The target is a lipid/polyisoprenoid-binding YceI-like domain-containing protein from Alteromonadaceae, and the sequence shown may be a single domain of it. Its site brings together strands, helices and loops, with charged side chains lying among hydrophobic ones.

Target sequence: MLKQSLVLLSSLLVAPAFADWTVDPAQSSLHFMSTKNAQVTEVHSFDKLSGSVSESGRLMIEVPLSSVNTNIPIRNTRMQEKLFNVAEFPAATFSADIPADLMNLKAGTSTTAKVDGTLSLHGVEAPVSFNVSVSKVSADTMVVSTVSPTLIGAETFGLTAGLDMLQNIAGLKSITQTSPVTFSVTFEM

Starting design, a 64-residue helical minibinder: MSLVDYLMRQGDFFEIEYRQEQLYAADPGAAERVLDELIARAEADGDSRSADFVRRLQAELRAQ

In silico complex, binder last:
Amino acid sequence: MLKQSLVLLSSLLVAPAFADWTVDPAQSSLHFMSTKNAQVTEVHSFDKLSGSVSESGRLMIEVPLSSVNTNIPIRNTRMQEKLFNVAEFPAATFSADIPADLMNLKAGTSTTAKVDGTLSLHGVEAPVSFNVSVSKVSADTMVVSTVSPTLIGAETFGLTAGLDMLQNIAGLKSITQTSPVTFSVTFEM
Amino acid sequence: MSLVDYLMRQGDFFEIEYRQEQLYAADPGAAERVLDELIARAEADGDSRSADFVRRLQAELRAQ
């Protein structure tokens, strides 16, 4: 009698948390572009990202800026030190309130949407919007992908001085002061 | 496209250093030929800053 009651109570205490959507990093990607000397465009990534969407539709995304990957290790280090200042500002964050119609998509369907939120980057918060496809792959899996790139301005986030410093150190005539961003993010429940 | 053509058209100083460090470790003779050609092309273009950078890199690699 008492042992069965304790087992039932223990099972209830171990019951899974509320059904938040969480990022699956292994099935997600985030890319940005740089253009040097007006003509040379490169695609870079942030290799780590995490986040969740609550039952109420609160989206929280975190990107460790130390995960920047330009495929050139010293350039990654210089971007962390001179551009992002990761010692003071270790992560970019994005937050938004997701409308109920996106939260309640029927499994096997997809739609396009504009997601309006707040990006915090380099100690500055600013409004940023993404044009995305939202696909409810199954009851437990959603994939959200940019349908068009989003342009991030360096001046908005106080990054101009860091880009000027990198331009000089890298022997470049110019670095373009806007960066296209694309992503594909898998959420699991 | 050759490595020299690639680096002249698309390289920055970080990329030139990184790729030449890798090449020098694998095949120093090939790395020396690429560095010599990069210097020659930078000088032909009047780009003394790039020529000086590549010369310093070459000296550093030889000293390893």

The target's strands contribute Lys36, Val40 and Glu42. One stretch of loop and helix runs from Asn71 to Arg78, and another from Leu166 to Leu172. Nothing here has been assayed: all structures and all effects on binding are model predictions. Each mutant is made from the current lead and compared with it, beginning with the starting design.

If the binder takes on p.Tyr18Asn, its engagement with the target will likely be impaired. Tyr18, in the binder's second helix, rests against the target's Ile72 and Pro73, whereas asparagine reaches only Ile72. A small polar amide is probably a poor substitute for a ring that covers both nonpolar residues.

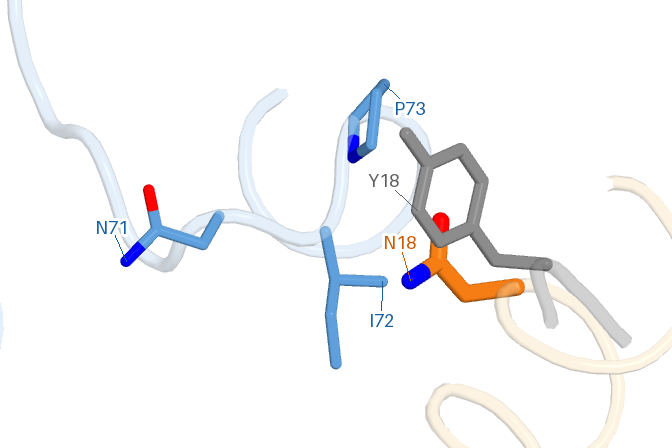
Binder mutation p.Tyr18Asn beside target Asn71, Ile72 and Pro73, with the old side chain gray, the new one orange and target residues blue. Dashes in these pictures mark polar contacts in a single prediction; the discussion ignores those that don't recur across predictions.

Together, p.Met1Gln and p.Phe13Tyr have essentially no effect on predicted binding. Neither residue at the binder's N terminus makes lasting contact with the target. At position 13, in the second helix, tyrosine keeps phenylalanine's packing against target Ala170 and Gly171 and its main-chain hydrogen bond to Ala170. Binder Glu15 loses its salt bridge to target Lys36, with no evident net cost. The lead is unchanged.

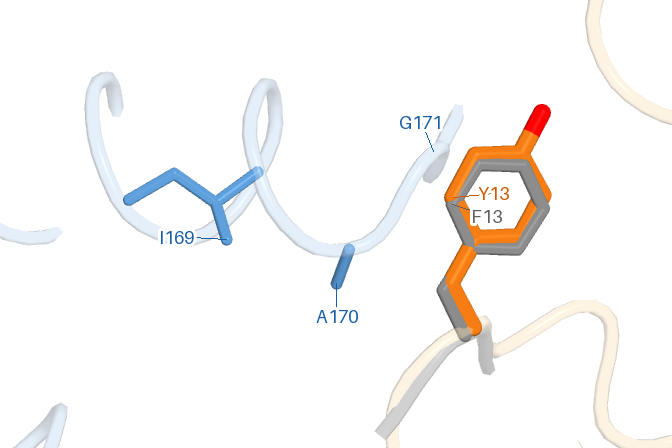
Binder p.Phe13Tyr beside target Ile169, Ala170 and Gly171.

The p.Gly11Val mutant looks like a large step backward in the model. Position 11 lies in the loop between the binder's first two helices and only grazes target Lys36 with either residue. Binder Glu15 even gains a salt bridge to target Arg75, so the contacts do not explain the loss. Valine's branched side chain may strain this short turn.

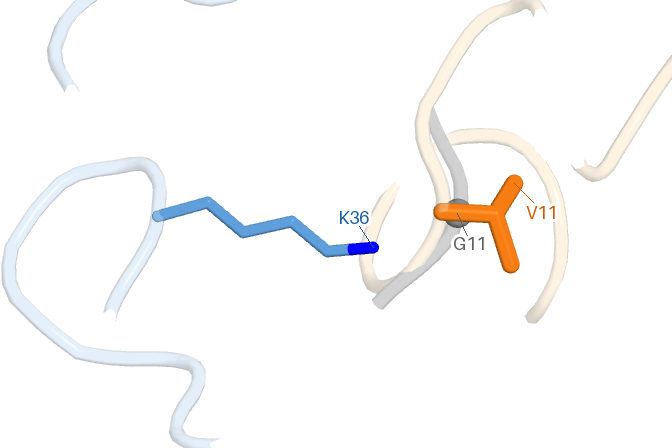
Binder p.Gly11Val beside target Lys36.

For p.Arg9Met with p.Glu15Trp, the computed effect on binding is unfavorable. Position 9, in the binder's first helix, merely brushes target Val40 before and after. Glu15, in the second helix, lies against target Ile72 and pairs with Lys36, although it also sits near the like-charged Glu42. Tryptophan keeps the Ile72 contact but gives up the charge. That is a plausible cause, though the two mutations cannot be separated.

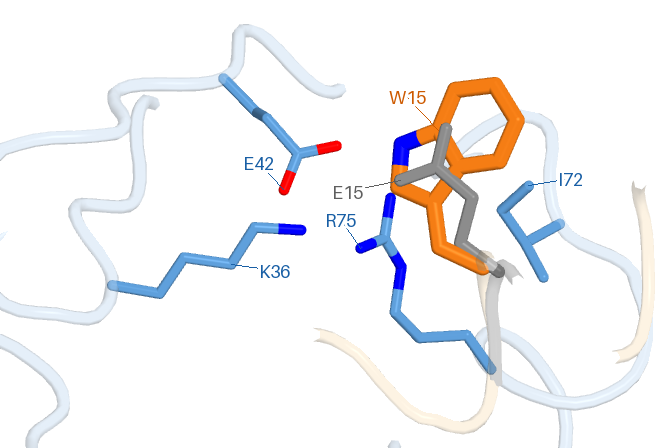
Binder p.Glu15Trp among target Lys36, Glu42, Ile72 and Arg75.

On this prediction, p.Phe14Tyr would make binding weaker. Phe14, in the binder's second helix, nestles among the target's Ile74, Arg75, Arg78, Ile169 and Ala170, and tyrosine touches the same residues. The added hydroxyl may crowd this pocket, or shed its water without finding a hydrogen-bonding partner.

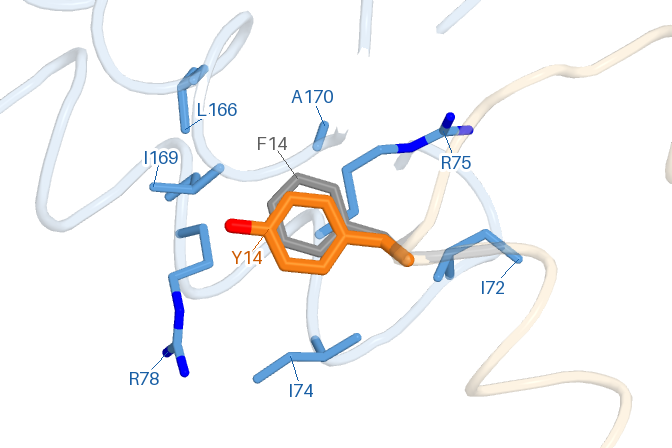
Binder p.Phe14Tyr among target Ile74, Arg75, Arg78, Ile169 and Ala170.

If the binder takes on p.Gln10Tyr, its engagement will likely be enhanced. At the end of the first helix, both residues hydrogen-bond through their backbone to target Lys36 and lie against Val40. The partners are unchanged, but a broad aromatic ring may cover the valine better than a flexible amide does. This mutant becomes the current lead.

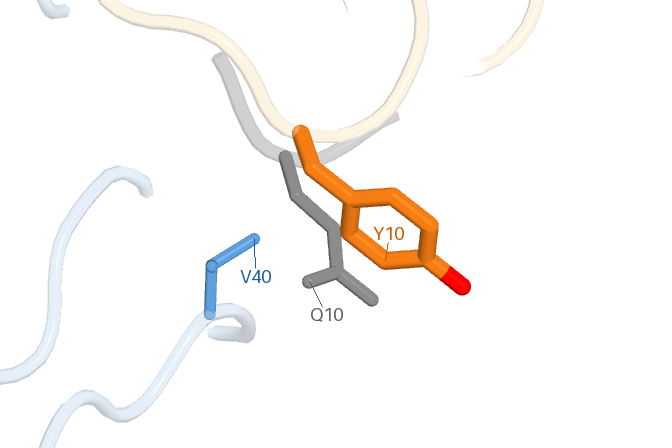
Binder p.Gln10Tyr beside target Val40.

Introducing p.Glu15Lys greatly weakens predicted binding. Glutamate pairs with target Lys36 and touches Ile72, but with lysine the model cannot place the binder reliably, so no new contacts can be described. Charge reversal near target Lys36 and Arg75 probably creates more repulsion than the nearby Glu42 can offset.

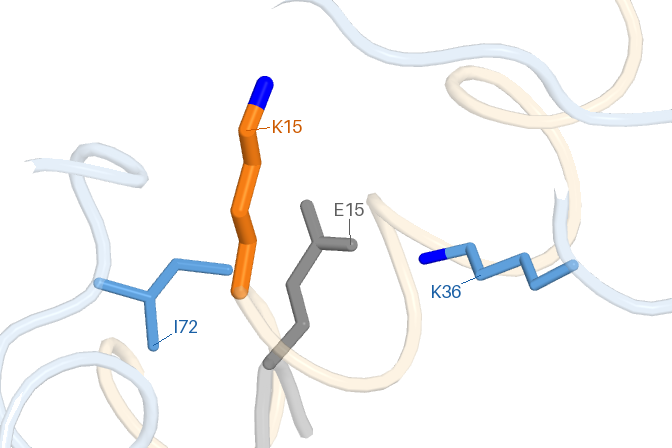
Binder p.Glu15Lys, overlaid on the lead's pose, beside target Lys36 and Ile72.

The p.Asp12Met mutant looks like a major setback in the prediction. From the binder's loop, Asp12 forms salt bridges with target Lys36 and Arg75 and touches Leu172, despite the proximity of Glu42. With methionine, the binding mode becomes uncertain. A neutral side chain cannot pair with those positive charges, which suggests that the carboxylate anchors the loop.

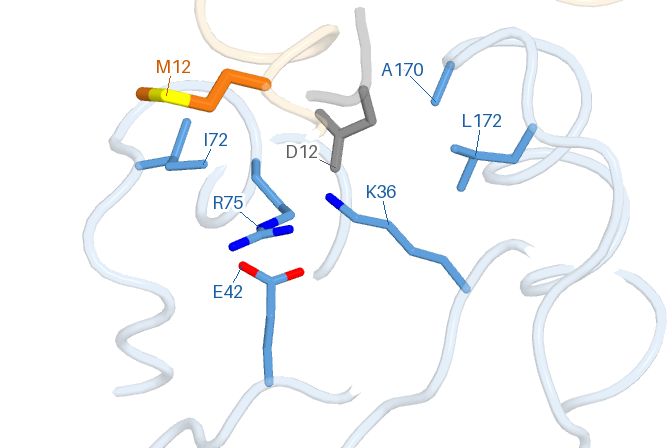
Binder p.Asp12Met among target Lys36, Glu42, Arg75, Ala170 and Leu172.

For p.Phe14Tyr, now in the lead that carries Tyr10, the modelled effect on binding is unfavorable. Once more the ring keeps its neighbors on the target, from Ile74 and the arginines to Ile169 and Ala170. The same result in both backgrounds supports the inference that this pocket accommodates a hydroxyl poorly.

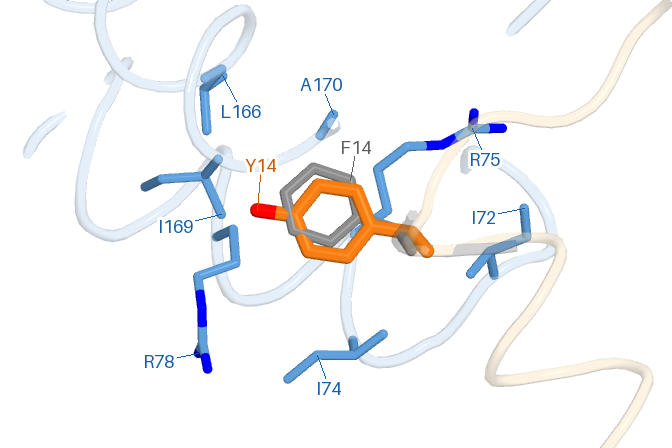
Binder p.Phe14Tyr with target Ile74, Arg75, Arg78, Ile169 and Ala170 around it.

On this prediction, p.Phe14Leu with p.Glu15Lys would make binding much weaker. The pair replaces the binder's pocket-filling ring and the acid that faces target Lys36, and no dependable arrangement of the complex emerges. Leucine might underfill the pocket, but Lys15 is severely damaging by itself, so leucine's own effect is unknown.

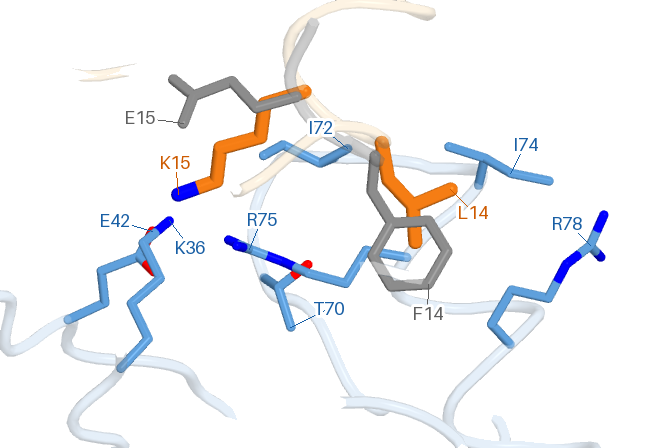
Binder p.Phe14Leu and p.Glu15Lys, overlaid on the lead's pose, near target Lys36, Glu42, Ile72, Ile74, Arg75 and Arg78.

If the binder takes on p.Phe13Tyr alone, its engagement will likely be enhanced. The main-chain hydrogen bond to target Ala170 and the packing against Ala170 and Gly171 persist, leaving the gain unexplained by contacts. A ring lying against this helix end may leave its hydroxyl free to meet water. The earlier neutral result came with Gln1 and without Tyr10, and either difference could matter. Tyr13 joins Tyr10 in the current lead.

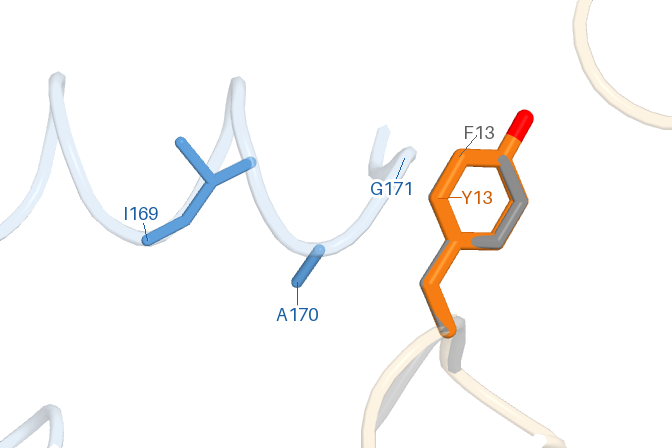
Binder p.Phe13Tyr next to target Ile169, Ala170 and Gly171.

Combining p.Gly11Ala with p.Gln20Leu improves predicted binding. Alanine, like glycine, only skims target Lys36, and position 20 in the binder's second helix has no consistent target contact with either side chain. The benefit may therefore arise within the binder: alanine could stiffen the turn without valine's branching, and leucine could steady the helix. Neither can be credited individually, and both are carried forward.

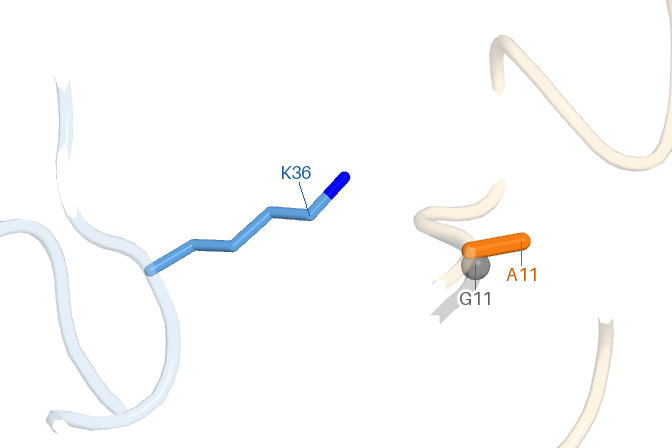
Binder p.Gly11Ala beside target Lys36.

The mutant with p.Phe14Ala and p.Glu15Leu looks like a large step backward in the model. Alanine retains only target Arg75 from the pocket, losing Ile74, Arg78, Ile169 and Ala170. Leucine keeps glutamate's contact with Ile72 but removes its charge, although in this lead Glu15 no longer bridges to Lys36. The emptied pocket is the most visible loss, but both mutations may contribute.

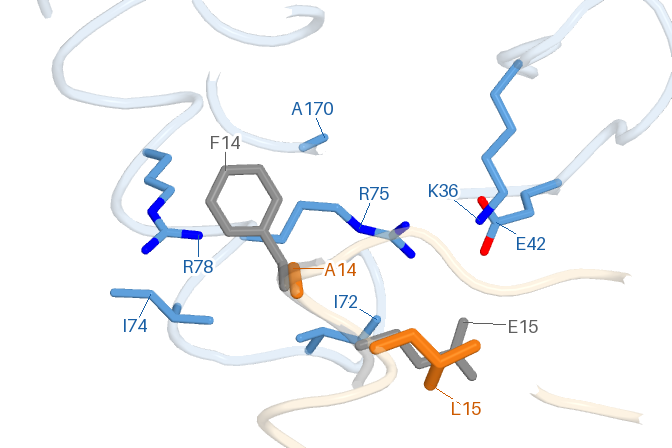
Binder p.Phe14Ala and p.Glu15Leu among target Lys36, Glu42, Ile72, Ile74, Arg75, Arg78 and Ala170.

For p.Glu15Arg, the computed effect on binding is strongly unfavorable. Glutamate here touches target Ile72 and lies near Glu42, so a positive charge might seem attractive, yet arginine leaves the binder without a well-defined position. Taken with the lysine result, this suggests that the site's positive charges outweigh Glu42 even when Glu15 forms no direct salt bridge.

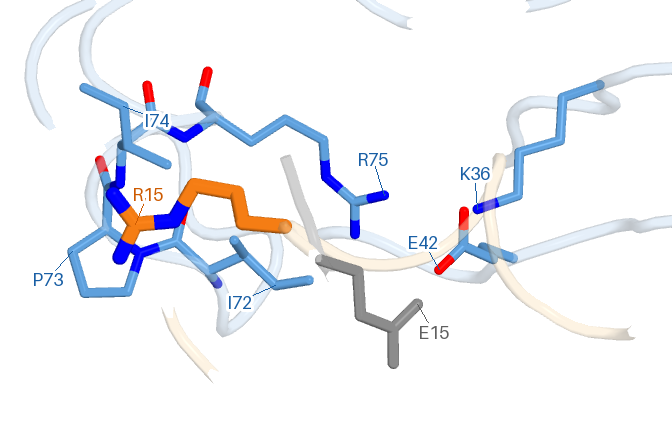
Binder p.Glu15Arg, overlaid on the lead's pose, near target Lys36, Glu42, Ile72 and Arg75.

On this prediction, p.Asp12Tyr with p.Glu15Phe would make binding far weaker. Aromatic rings replace both the aspartate that bridges target Lys36 and Arg75 and the glutamate beside Ile72, and the model finds no convincing complex. Extra hydrophobic surface apparently cannot make up for the lost acids, though the share of each mutation is unresolved.

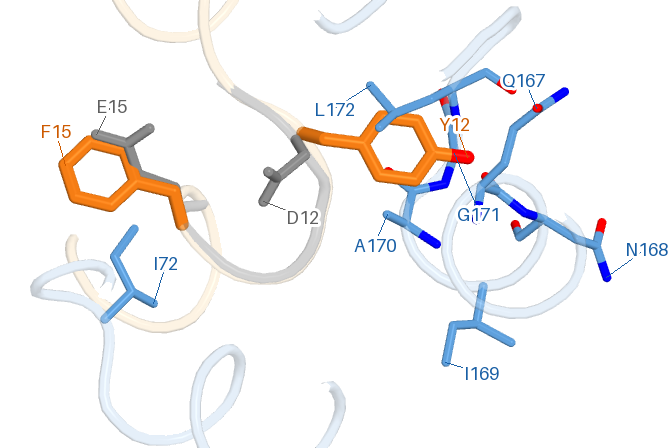
Binder p.Asp12Tyr and p.Glu15Phe, overlaid on the lead's pose, with target Ile72 and Gln167 through Leu172.

If the current lead takes on p.Asp12Met, its engagement will likely be severely impaired. Asp12 now touches target Ala170 as well as Leu172 and still pairs with Lys36 and Arg75, while methionine again leaves the placement in doubt. The gains made elsewhere do not appear to relieve the need for this carboxylate.

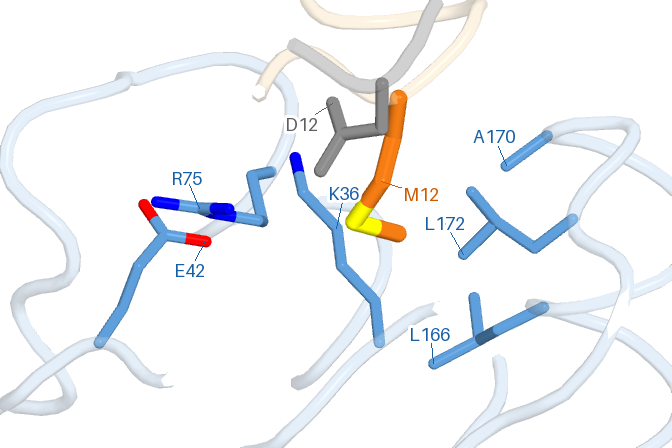
Binder p.Asp12Met with target Lys36, Glu42, Arg75, Ala170 and Leu172 around it.

The best design overall carries p.Gln10Tyr, p.Gly11Ala, p.Phe13Tyr and p.Gln20Leu. It is predicted to bind far better than the starting design, and its interface is modelled with confidence.

Final sequence: MSLVDYLMRYADYFEIEYRLEQLYAADPGAAERVLDELIARAEADGDSRSADFVRRLQAELRAQ

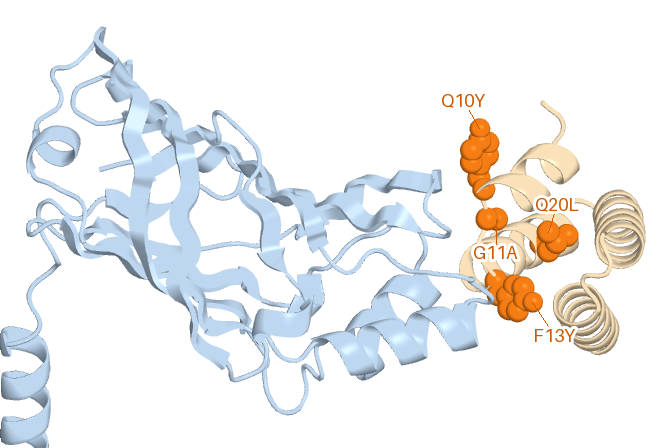
The whole final complex, with the target pale blue, the binder pale orange and side chains that differ from the start as orange spheres.

Against this target, the predictions favor a binder that combines acidic and aromatic side chains across a turn and the following helix. Binder Asp12 pairs with the target's Lys36 and Arg75, and Phe14 fills the pocket of Ile74, Arg75, Arg78, Ile169 and Ala170. Position 15 does best as glutamate, beside target Ile72. Around these, tyrosines are favored at position 10 against target Val40, at 13 against Ala170 and Gly171, and at 18 against Ile72 and Pro73. Binder Arg49 hydrogen-bonds to the backbone of target Asn168, but its importance is untested, and Ala11 and Leu20 are supported only as a pair. The predictions argue against removing the acid at position 12, placing a positive charge at 15, adding a hydroxyl at 14, putting valine at 11, or trading the ring at 18 for a small polar side chain.